The target is a host attachment protein from Pseudomonadota, or possibly one domain of it: MVITWILVANASLAKLYANLGPNKGLTLVKELIHPESRRKNSELVTDRPGTMASVGNGQGSAQPQTLPKTHEAKLFAQQIAQELYLGRAKNEFSRAIVFAPPAFMGMLNAVLDTPTAQLITDRFEKDYTKESEPVLRERLGACLFL

The starting design is an 81-residue minibinder: QEEREREEYKQLMREFSEFRQRQIKRYQKASPAQRRQIARETVKEIRSFMKRYEALKSKSSDAEQLRNRLEGSEEEFLEVQ

Co-folded model of the target and the binder:
Amino acid sequence: MVITWILVANASLAKLYANLGPNKGLTLVKELIHPESRRKNSELVTDRPGTMASVGNGQGSAQPQTLPKTHEAKLFAQQIAQELYLGRAKNEFSRAIVFAPPAFMGMLNAVLDTPTAQLITDRFEKDYTKESEPVLRERLGACLFL
Amino acid sequence: QEEREREEYKQLMREFSEFRQRQIKRYQKASPAQRRQIARETVKEIRSFMKRYEALKSKSSDAEQLRNRLEGSEEEFLEVQ
């Protein structure tokens, strides 16, 4: 029996599902939330006088150095990597599938230990955290017998 | 030569992916009695794909990925057989 973990994540939210074997569907195992990835850049942009003229249109077009937002995303990636490491170390899964947008996928790959990363058989560089479970199941049908 | 190996792997992977998806849908739409037969037939076909894989002389990383998918799918259909 192959137990597969399915991670669906972005920089602020991660959902971890398990498939316990063929035709067994998905079970949500854990949900991780890191709202700090969203607030810190908004706070910085609000405090800068030069970006105030852009608030109506261009708060997003005011492109400050976002090291604090990137730092929070890396912290969240490390938290997720720890969960995957612990699950592997406890033999809770033998295969993983990961969905994450490209930048966050890169952060995850940079912090995963090699044995854990080797269990990831499929990587999809898209944010599925807002999709319903049926939509996720349809996408997973390419690589899982759900 | 490496490009040829890559193309042989890609074609076999595409054929297997399409076959696998068809078989999963057949299985899930079938009655319980028919499911066992579909699973047995599917295992036999996966093993035929494995022989085609073994006949390829490719040792690329793409070929290793195909081997893993073939072995994983065989295990899945054996489990539901």

The site is made largely of target loops and a helical stretch, G141 to C143. The binder's first helix (I24, Y27, Q28) and third helix (E76, F77, V80) gather around the aromatic ring of target F145, while binder R69 forms a salt bridge with target D122. All structures and binding outcomes here are computed, not measured.

What does E79K do to a third-helix glutamate that rests against target M1 and P22? Predicted affinity falls sharply, and the mutant cannot be placed reliably on the target. The positive lysine may be unwelcome beside the target's amino terminus.

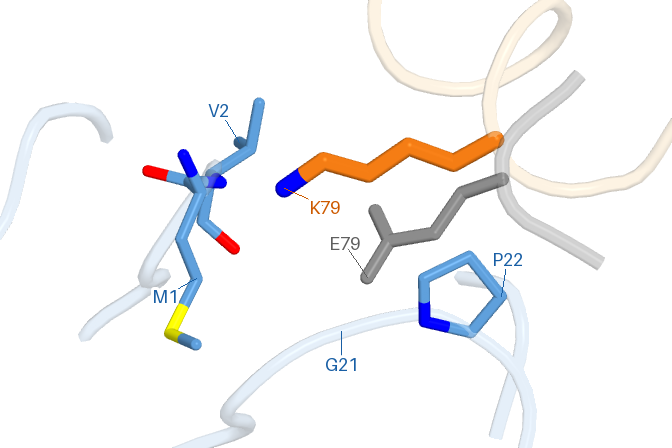
Binder mutation E79K near target M1, V2 and P22, with the old side chain gray, the new one orange and target residues blue. Dashes in these pictures mark polar contacts in a single prediction; a bond that most other predictions lack is treated as absent in the text.

What about R20A, A30G and G72F together? In the first helix, R20 hydrogen-bonds to the backbone of target G141 and A142 and touches C143; loop residue A30 and third-helix G72 have no steady partners. The trio is predicted to weaken binding and leaves the pose uncertain. Losing the arginine's bonds could explain this, but so could the other mutations.

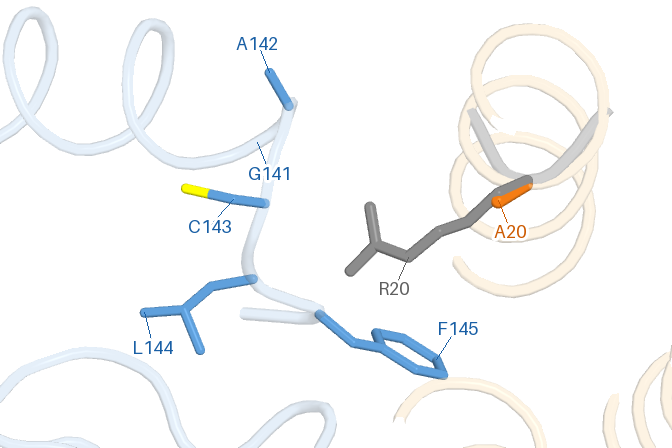
R20A, laid onto the earlier design's pose, beside target G141, A142 and C143.

How does I24A fare, trimming a first-helix side chain that lies against target F145? Predicted affinity is much lower, with no dependable pose. Alanine is probably too short to maintain the hydrophobic contact with the ring.

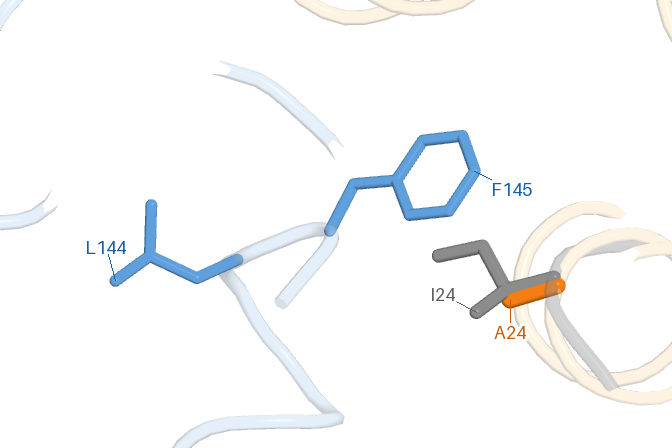
I24A, laid onto the earlier design's pose, beside target L144 and F145.

And E79R, which puts arginine in place of the glutamate touching target M1 and P22? It is expected to hurt, though less than lysine, and the binder's placement is again unclear. Both results suggest that this spot prefers a negative charge to a positive one.

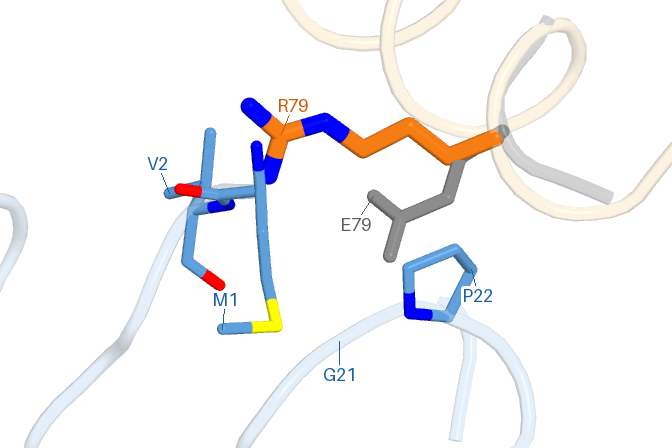
E79R, laid onto the earlier design's pose, near target M1, V2 and P22.

What happens with E75K, at a third-helix position that only grazes target V2? Predicted affinity is about the same. The lysine finds no lasting contact, and there was apparently little to lose. The starting sequence remains the best design so far.

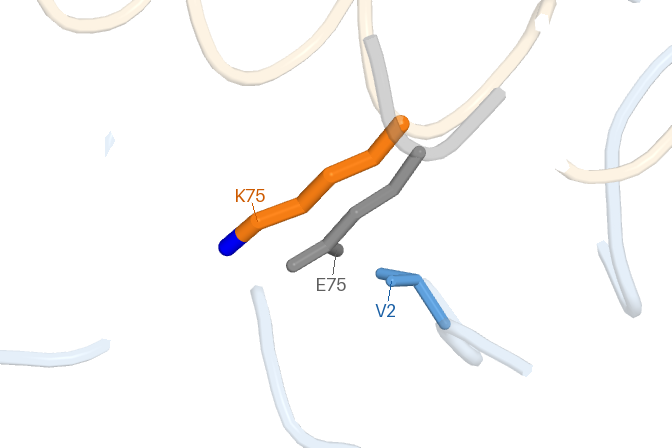
E75K beside target V2.

What if Q28N shortens the first-helix glutamine that hydrogen-bonds to target N23 and leans on F145? Predicted affinity rises greatly, making this the best design so far, and N28 is carried forward. The pose shifts, and N28 hydrogen-bonds to the backbone of target G141 and L144. Binder I24 gains contact with target A142 and C143. Meanwhile, binder R69 loses its salt bridge, and binder R20 gives up its bond to G141 and comes near the like-charged target R95. Asparagine offers the same amide on a side chain one carbon shorter, which seems to allow a fit snug enough to outweigh those costs.

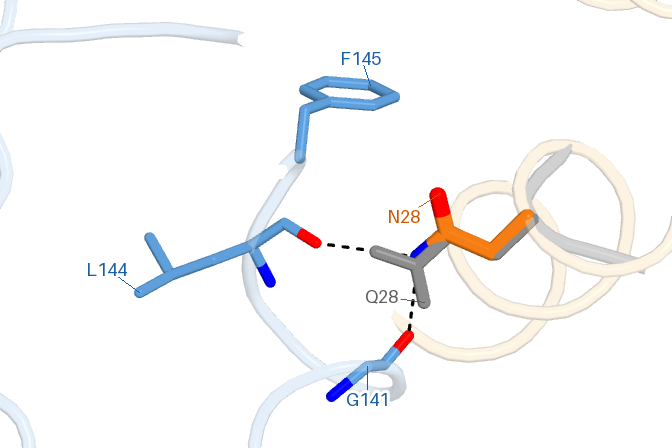
Q28N, with the old binder laid onto the new pose, beside target G141, L144 and F145.

What comes of adding E5L, K44A and S73F, one in each helix, where none of the old residues steadily touches the target? This mutant is predicted to bind far more weakly and has no reliable pose. The old contacts offer no explanation.

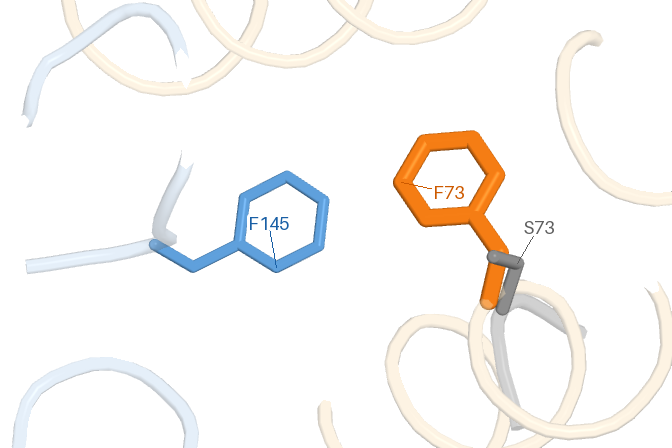
S73F, from the triple mutant, near target F145.

What does S73F do alone, replacing that small serine with no steady partner? Predicted affinity again drops steeply, and the pose is unresolved. This mutation suffices for a large loss, perhaps because its bulky ring disturbs the packing around target F145. The effects of E5L and K44A remain unknown.

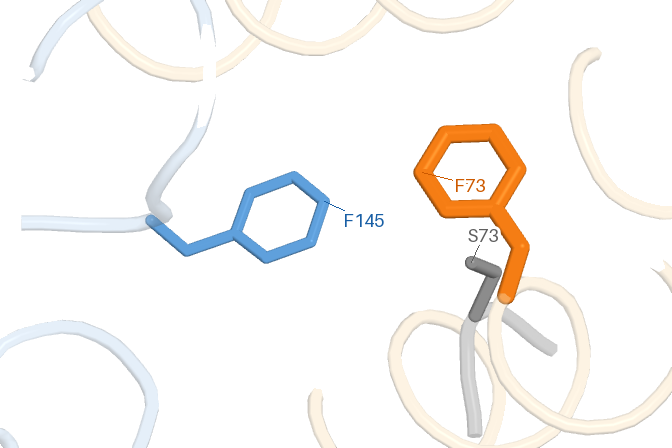
S73F alone, near target F145.

How do I24R, S61L and E76Q work together? Binder I24 now lies along target A142 through F145. In the third helix, S61 brushes target Q118, while E76 touches target V2 and F145 and forms a salt bridge with R95. The combination is expected to hurt badly, and no clear pose emerges. Putting a charge in a hydrophobic contact and removing a salt bridge are both plausible causes.

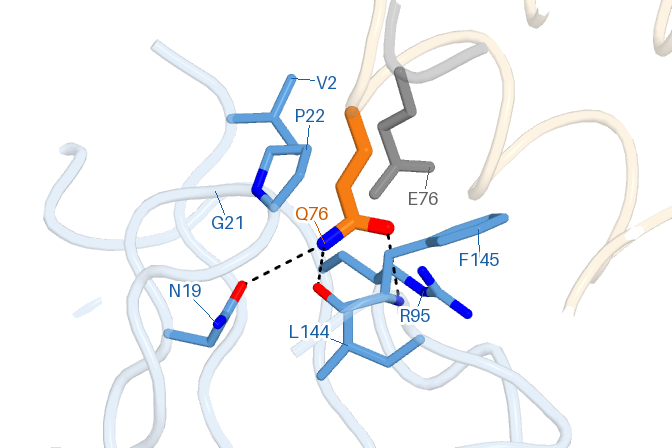
E76Q, from the triple mutant, among target V2, P22, R95 and F145.

Suppose E76Q, at that salt bridge, comes with K25M and V80M instead? First-helix K25 touches target A142, and third-helix V80 sits against target P22 and F145. Predicted affinity is far lower, and the binder's position is uncertain. The shared E76Q is a suspect, though either methionine could contribute.

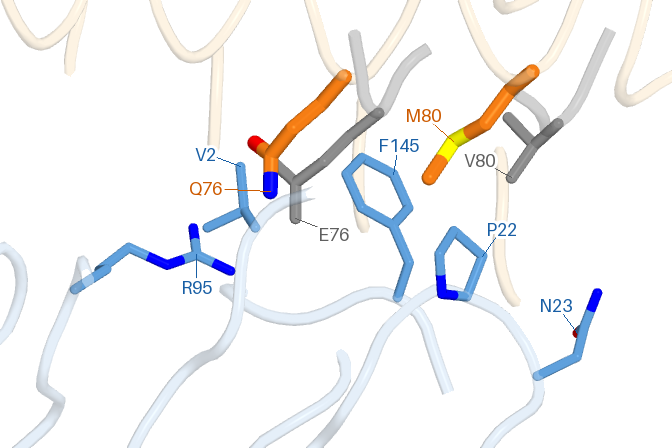
E76Q and V80M near target V2, P22, R95 and F145.

What, then, of E76Q by itself, which turns the partner of target R95 into a neutral amide? It is predicted to weaken binding greatly, leaving no trustworthy pose. Glutamine is nearly the same size as glutamate, so the missing charge is the likely cause.

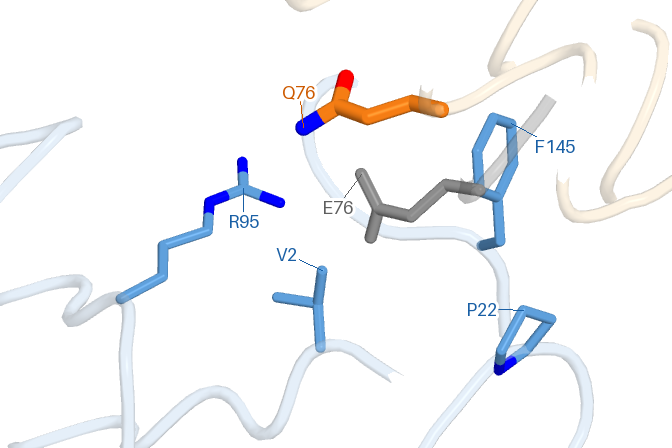
E76Q alone, near target V2, P22, R95 and F145.

Where do R20H, E75A and V80I lead? In the best design so far, R20 hydrogen-bonds to the backbone of target C143 and lies near R95. Binder E75 touches target M1 and bonds to its backbone, and binder V80 meets target P22 and F145. Predicted affinity falls a long way, without a convincing pose. Lost backbone bonds may outweigh any relief of repulsion from R95, but the mutations cannot be judged separately.

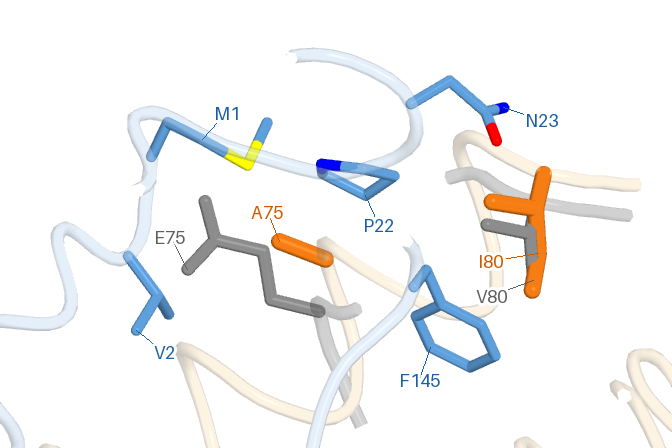
V80I and E75A near target M1, V2, P22 and F145.

What is the effect of R35K, E64L and F77M? Second-helix R35 and third-helix E64 make no consistent target contact, while F77 rests on target F145. The mutant is predicted to bind more tightly and becomes the best design so far, with all three mutations kept alongside N28. K35 hydrogen-bonds to target N23, M77 keeps the F145 contact, and L64 has no steady partner. Binder Q23 now reaches F145, and binder Y27 touches target P22 and bonds to N23. Binder K25, R69 and E76 lose their contacts with target A142, Q118 and F145, respectively. The new bonds or the flexible methionine may improve the fit, though no single mutation can take the credit.

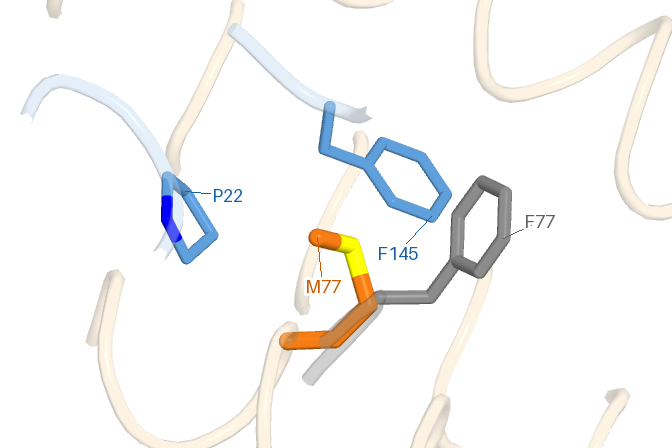
F77M beside target P22 and F145.

How does S73F behave in this new setting, where the serine still lacks a steady contact? Predicted affinity is lower, though the drop is smaller than before. F73 does settle against target F145, and binder E79 gains a bond to the backbone of target V2. However, binder I24 loses target L144, and binder K35 loses its bond to N23. The ring appears to make room for itself at the expense of other contacts.

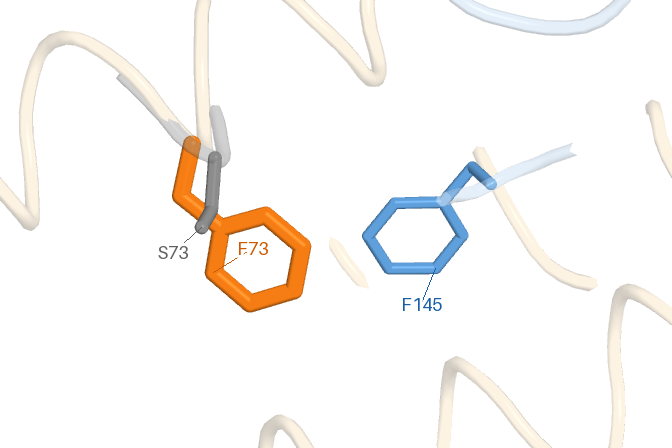
S73F beside target F145.

And E76Q here, where the glutamate touches target V2 and P22 and pairs with R95? The mutant is predicted to bind more weakly. Glutamine retains the V2 and P22 contacts and loses only the salt bridge, which again points to the value of the charge.

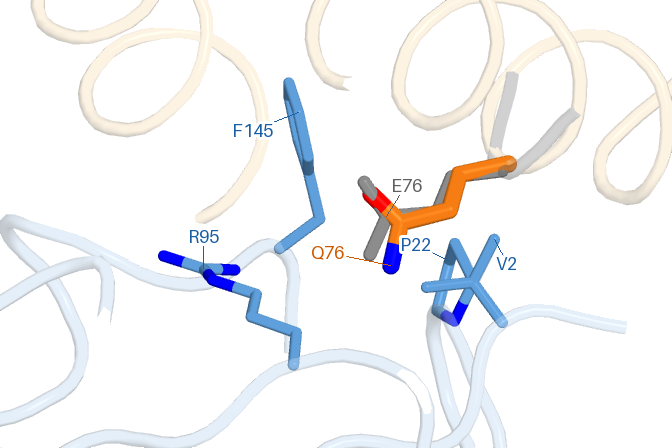
E76Q among target V2, P22, R95 and F145.

What follows from Q21A, at a first-helix glutamine that just skims target A142? Predicted affinity is essentially unchanged, and the mutation is not kept. Alanine makes no regular contact, suggesting that the glutamine adds little.

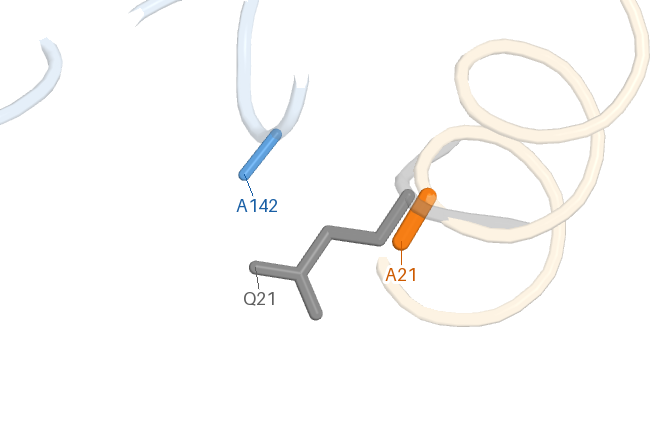
Q21A beside target A142.

The best design overall carries Q28N, R35K, E64L and F77M. Its interface is modelled with confidence, and its predicted affinity is far higher than that of the starting design.

Its sequence is: QEEREREEYKQLMREFSEFRQRQIKRYNKASPAQKRQIARETVKEIRSFMKRYEALKSKSSDALQLRNRLEGSEEEMLEVQ

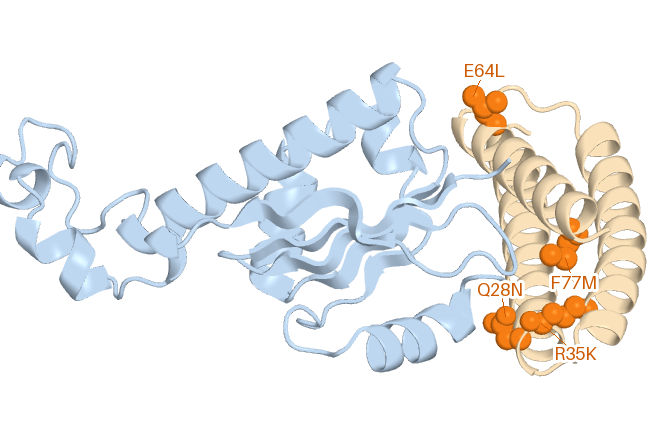
The final complex, with the target pale blue, the binder pale orange and side chains that differ from the start as orange spheres.

Against this target, the predictions favor hydrophobic side chains around target F145 and P22, supplied by binder I24, Y27, M77 and V80. They favor the short amide of asparagine at binder position 28, which in the final design bonds to the backbone of target G141, L144 and L146. They also favor a negative charge at binder position 76, facing target R95, and glutamate over a positive residue at 79, beside target M1. Hydrogen bonds from binder R20, K35 and E75 round out the interface, though their individual worth is less certain. The changes to avoid are shrinking I24 to alanine, neutralizing E76, reversing the charge of E79 and placing a bulky ring at position 73.